# Nanobody variants against a helical face of phosphoenolpyruvate–glycerone phosphotransferase

The nanobody covered a largely helical surface of phosphoenolpyruvate–glycerone phosphotransferase from Eubacteriales, where exposed aliphatic and aromatic side chains lay among charged ones. All structures and outcomes were computed rather than measured, with each change judged by how a predictive model rated the interface.

Target sequence: MKKIDIEEMRSLVLAIADRIIASKPLLTEVDSKIGDGDHGIGMETGFLAVQRALDGTSFSTINQLFRQTGMAMLNSMGGASGIIFSSIFLGGIKGMSDVTEITCADFADMMKRSLEAIQKRGNAKLGDKTMVDAFAPACAAMTGYAGEDFAELFARAAEAAYQGVENTKMYVAKFGRAKSLMDRAIGFQDAGATSVWIIWQAAADWARERGTKK

Starting nanobody: EVQLLESGGGEVQPGGSLRLSCAASGFTFSRYAMSWYRQAPGKQREWVSTIYPLDIKLYAESVKGRFTISRDNAKNTLYLQMSSLRAEDTAVYYCAKAKTGLASTREEDYDYWGQGTLVTVKP

In silico complex, binder last:
């Protein structure tokens, strides 16, 4: 798969939504170790809203689809998570000319813009024990990919995100409830970073399954 | 070729302990979700526990606090440490490999299964 058009992008976003919703118990478990235990509920809320927003809706551009997705999350999710995770979609299209299909290079550029938007809103950097610890490595992996295969692009993103989540086990949290734990958060992964890994793993699985359906 | 081979089953008294093992080969062990399922006589197979990449562990409510899932990636081996065993834990226990690093408790998310090992908790 060399390009993703509007309907393929809808299918991808819905596959991500389904996997995040199905991962609510996993995310609740991770978040219960060093957080409030409500990250899984928040992610479920946001992606259920995405499913409703994309169901039966016609789009003329990838831009419109991303905007609709981001707004559904922003309007349904509370707190910092809503602002940060919706920025994946809203930030990715910032300043982007309307398109009906995207390449691997286009997608990598969109995710780079998403990361810039996320960091502008939250001030989080690598090592602060946040979703950026998985999202930034995934973006770097996608930018460094010179090929044209979305299955490989997403596999690289998922592996980089996985390693990023592993690395958060060694970090002291700079934000959120985990901040008050200080060194006691060491040994536990960040729930937001774990959600990022799930997103890219779902994308990788989606692209791989489409490759096997010939 | 993916292969899964369970061992460690046997007879035990109520309140006793057993450790099940599942030797795995033919895939990158650490990158897949792995589960234990069990099937009691006359009943449908049920989910027991899952270990995900990143050492994330989930348990069925009926076994929480009594069973511990783990894996040794260097040995490609999945474990289930069972303690405080009850008569209702009597079943054939299966290890299962998910199709990906993520899986629900639905059996269709798993593409390879072991032949099972029998655990009998005496009345």

Residues are numbered sequentially along each chain, not by an antibody scheme. Initially, R31 in the binder's CDR1 formed a salt bridge with target E159. In CDR2, Y52, I56 and L58 gathered around target L26, while P53 and L54 rested on target Y162 and W197. In CDR3, T100 hydrogen-bonded to target D205, and L102 lay against target R19, W197, I198 and Q201. Each round modified the baseline, meaning the best nanobody so far.

(1) Y52->F/L54->F/I56->E/D109->T reduced predicted binding. Binder E56 gained a salt bridge with target K33 but sat near the like-charged E29, and binder F54 lacked leucine's backbone hydrogen bonds to target K169 and Q189. Either effect may have outweighed the new bridge.

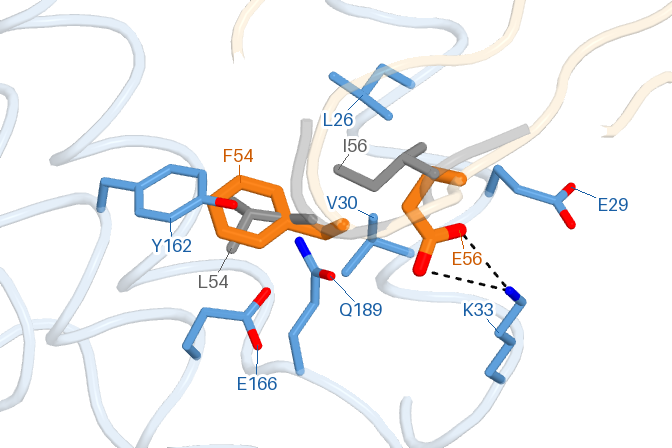
L54->F and I56->E near target E29, K33, Y162 and Q189, with old side chains gray, new ones orange and target residues blue. The close-ups each come from a single predicted structure, whose polar contacts are dashed; the text follows the consensus of the predictions, so the two can differ.

(2) Y52->F/I56->Q/K57->N/T100->D came out behind in the prediction. Binder F52 and Q56 preserved the earlier packing. Binder D100 paired with target R208 but exchanged the hydrogen bond to target D205 for a close approach of two acids, a plausible cost.

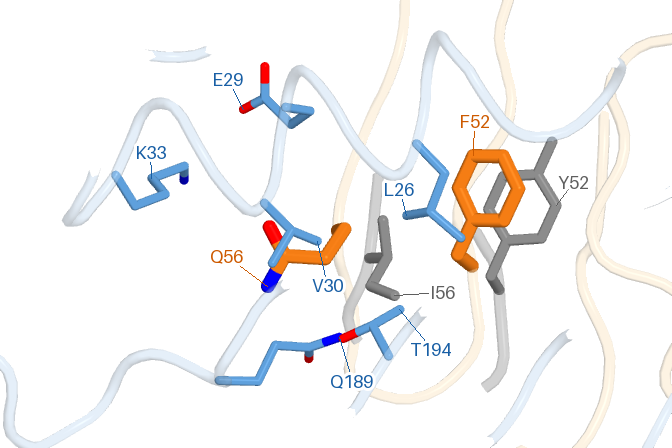
I56->Q and Y52->F near target L26, E29, V30 and Q189.

(3) With S30->Y/R31->K, predicted binding was essentially unchanged, and the baseline was kept. Binder K31 lost arginine's salt bridge to target E159 and its packing on Y162. Binder Y30 engaged the same partners through a hydrogen bond and packing, perhaps compensating.

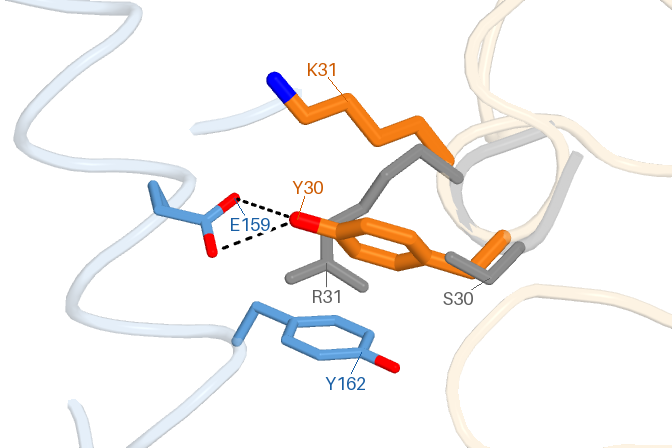
R31->K and S30->Y beside target E159 and Y162.

(4) Predicted affinity decreased with I56->V/D109->S. The smaller valine still reached target L26 and V30 and added E29, but binder L54 lost its backbone hydrogen bond to target K169. Binder position 109 also gave up a marginal contact with target R19. Neither change could be singled out.

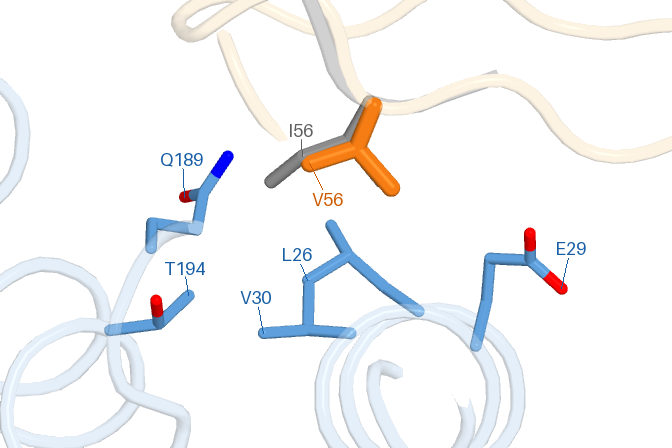
I56->V among target L26, E29, V30 and Q189.

(5) L58->Y alone was predicted to diminish binding sharply. Leucine had fitted against target P25, L26 and E29, whereas the variant could not be placed reliably. The aromatic ring may have been too bulky for this site.

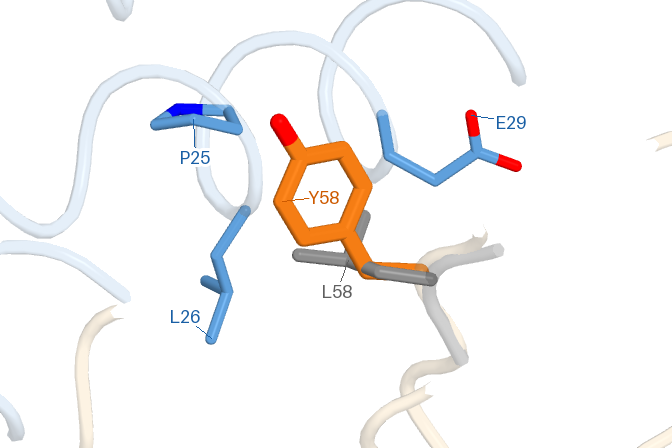
L58->Y beside target P25, L26 and E29.

(6) G101->P/L102->I improved predicted binding and became the baseline. Glycine had only grazed target W197, whereas proline packed against target Q201 and may have stiffened CDR3. Isoleucine kept the contacts with target W197, I198 and Q201 and made a backbone hydrogen bond to R19. The two contributions were not separated.

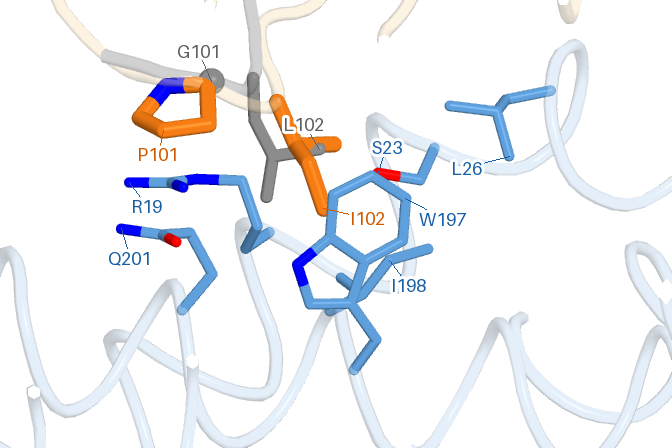
L102->I and G101->P near target R19, W197, I198 and Q201.

(7) R31->K/L58->N fell far behind in the prediction. Lysine again lost the bridge to target E159, now without a tyrosine at binder position 30. Asparagine hydrogen-bonded to the backbone of target P25 but left L26 and E29, suggesting that a polar bond was a poor substitute for leucine's broader packing.

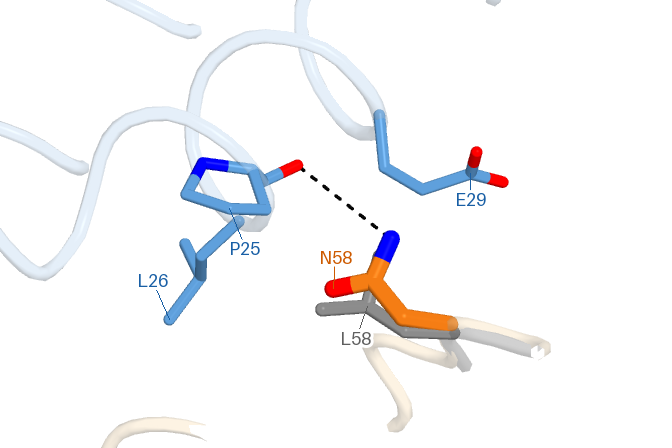
L58->N beside target P25, L26 and E29.

(8) Predicted affinity decreased steeply with L54->F/P101->G/I102->V/S104->D. Binder F54 retained the backbone hydrogen bonds this time. However, CDR3 lost proline's contact with target Q201 and the backbone bond to target R19, and binder L58 slipped off target L26. These losses may have mattered more than the added ring.

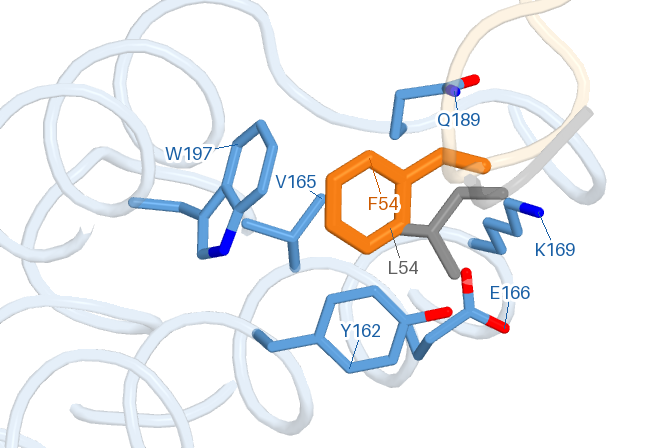
L54->F among target Y162, V165, E166, K169, Q189 and W197.

(9) I56->T was predicted to boost binding and was carried forward. Threonine maintained packing on target L26 and V30, added E29, and hydrogen-bonded to target Q189, although binder L54 lost its own bond to that residue. A small side chain bearing both methyl and hydroxyl groups apparently suited this boundary between nonpolar and polar surface.

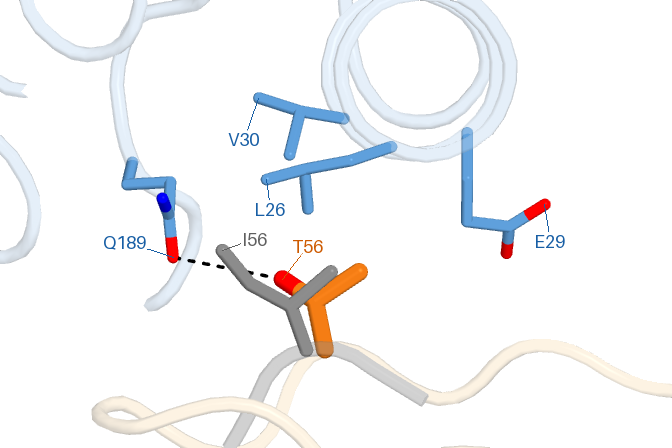
I56->T among target L26, E29, V30 and Q189.

(10) T56->L/I102->V greatly reduced predicted binding. Leucine could not supply threonine's hydrogen bond to target Q189, and the backbone bond of binder L54 shifted from target K169 to Q189. Valine preserved isoleucine's contacts, so the visible disturbance lay mainly in CDR2.

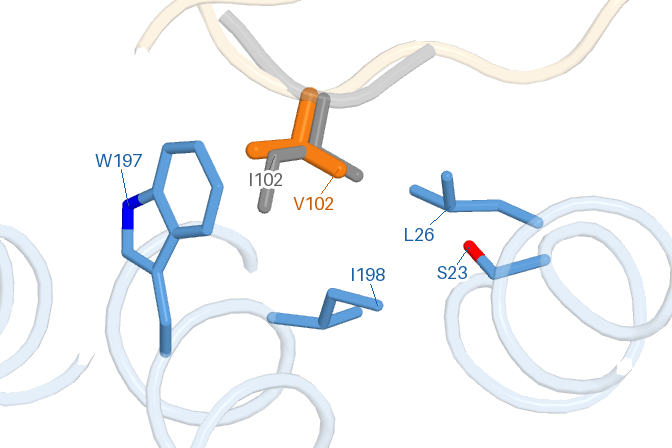
I102->V near target S23, L26, W197 and I198.

(11) T100->S/I102->L/S104->T/T105->D came out ahead in the prediction and became the baseline. Binder S100 kept the hydrogen bond to target D205, while the restored leucine touched target Q201 but lacked the backbone bond to R19. Binder T104 lay on target A22 as serine had, and binder D105 made no lasting contact. These modest differences did not clearly explain the gain.

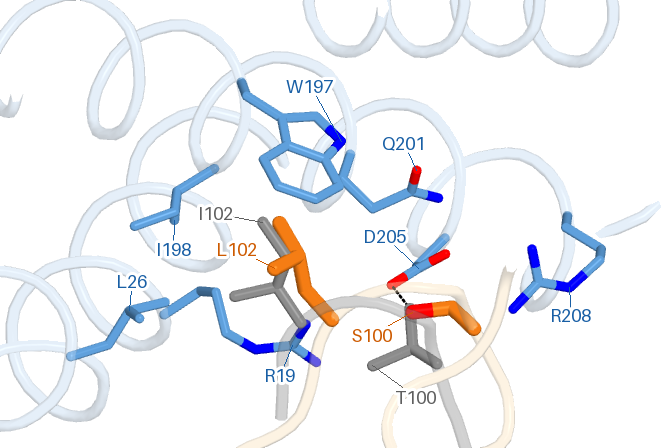
I102->L and T100->S near target R19, W197, Q201 and D205.

(12) The reversal S100->T decreased predicted affinity. Both residues hydrogen-bonded to target D205, and threonine also packed against it. This isolated comparison favored serine, possibly because the extra methyl group sat awkwardly beside a carboxylate.

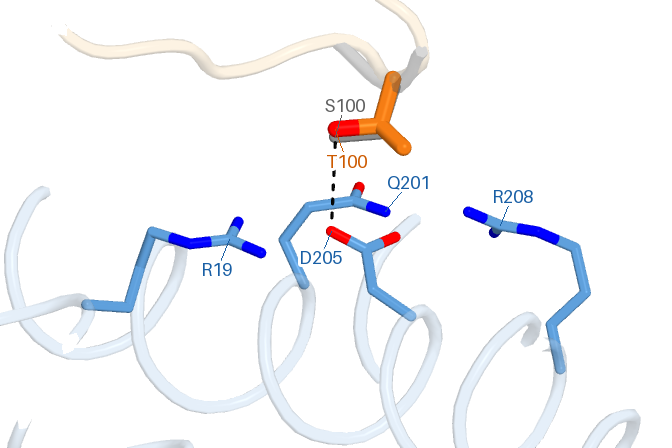
S100->T near target R19, Q201, D205 and R208.

(13) T56->Y/T104->W was predicted to diminish binding severely. Tryptophan added hydrogen bonds to target S23 and the backbone of A22, but tyrosine lost the bond to target Q189. Binder L54 also lost its bond to target K169, and binder R106 approached the like-charged target R19. The larger side chains may have unsettled their neighbors.

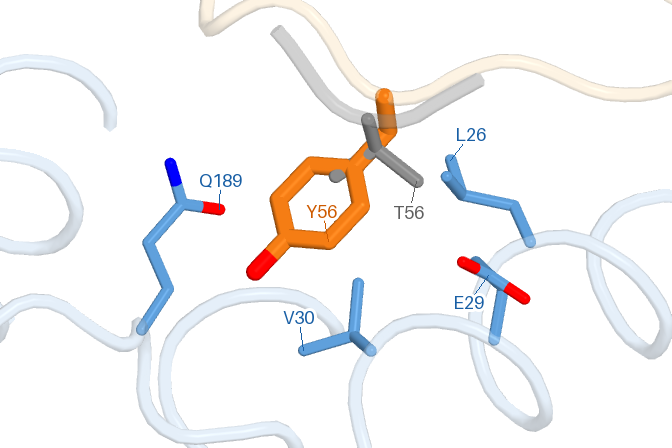
T56->Y among target L26, E29, V30 and Q189.

(14) Predicted binding was much reduced by Y52->S/L102->D. Serine scarcely reached target L26, on which tyrosine had rested. Aspartate formed a salt bridge with target R19, but put a charge against the hydrophobic W197 and I198 and near the acidic D205, probably an unfavorable exchange.

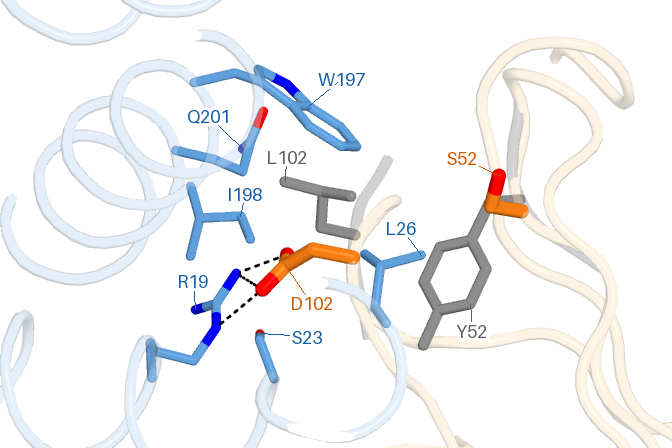
L102->D and Y52->S near target R19, L26, W197 and I198.

(15) Y52->V/T56->A/K57->H/S100->N came out far behind in the prediction. No dependable binding geometry emerged, so the new contacts could not be read. Removing the ring against target L26 and the hydroxyl bonded to target Q189 may have contributed.

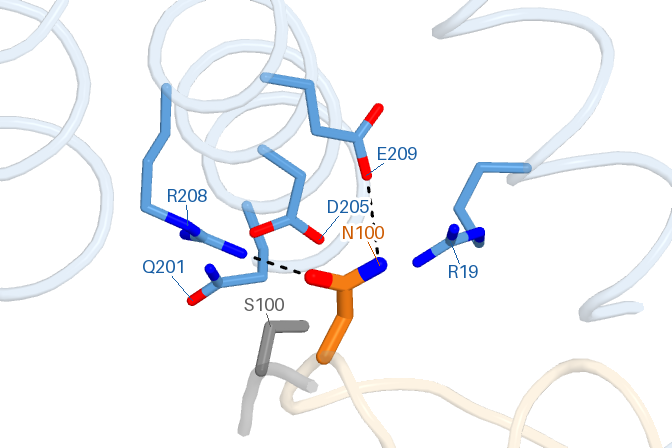
S100->N near target Q201, D205 and R208.

(16) With L58->V/L102->Y, predicted affinity decreased markedly. Tyrosine spread across more of the target, hydrogen-bonding to S23 and the backbone of R19, though it left Q201. The shorter valine held only target P25. As in round 7, withdrawal from target L26 and E29 was a plausible cost.

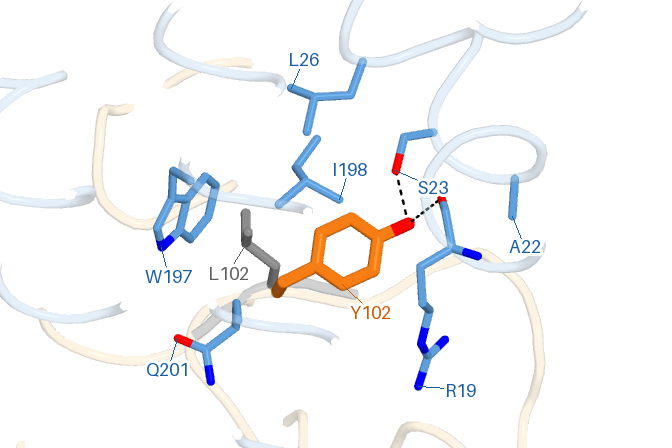
L102->Y among target R19, S23, L26, W197 and I198.

(17) Y52->F/L54->E/T56->F/P101->K strongly reduced predicted binding. Binder E54 lost most of leucine's packing and the backbone bond to target K169, and faced the like-charged target E166. Binder F56 lacked the bond to target Q189. Binder K101 gained a salt bridge with target E159, but binder S100 lost its bond to target D205. The new charge pair apparently could not offset these losses.

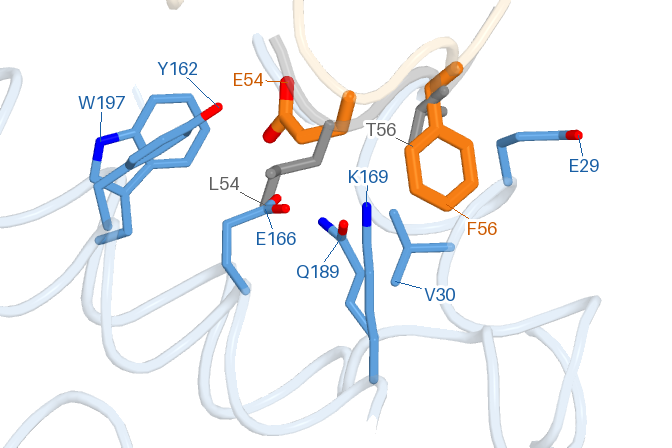
L54->E and T56->F near target E29, Y162, E166, K169 and Q189.

The best design was the baseline established in round 11. It carried I56->T/T100->S/G101->P/S104->T/T105->D and came out far ahead of the starting nanobody in the prediction, with a confidently modelled interface.

Final nanobody: EVQLLESGGGEVQPGGSLRLSCAASGFTFSRYAMSWYRQAPGKQREWVSTIYPLDTKLYAESVKGRFTISRDNAKNTLYLQMSSLRAEDTAVYYCAKAKSPLATDREEDYDYWGQGTLVTVKP

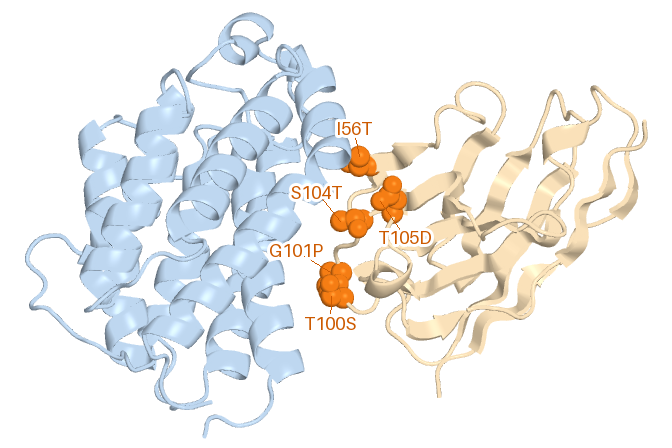
The final complex, with the target pale blue, the binder pale orange and side chains that differ from the start as orange spheres.

Overall, the predictions favored moderately sized hydrophobic side chains flanked by small hydrogen-bonding ones. Leucine served at binder position 54 against target Y162, V165 and W197, at 58 against target P25, L26 and E29, and at 102 against target W197 and I198, where isoleucine was also accommodated. Single changes supported leucine over tyrosine at 58, threonine at 56 facing target Q189, and serine at 100 facing target D205. The evidence was less direct for binder Y52 on target L26, P101 on target Q201 and T104 on target A22, and for the salt bridges from binder R31, R106 and D109 to target E159, D18 and R19, respectively. The predictions disfavored designs with acids at binder positions 54, 56, 100 or 102, each near a target carboxylate, and those with large rings at 56 or shorter side chains at 52 or 58, although these changes always came with others. New contacts seldom helped when established packing or hydrogen bonds were lost alongside them.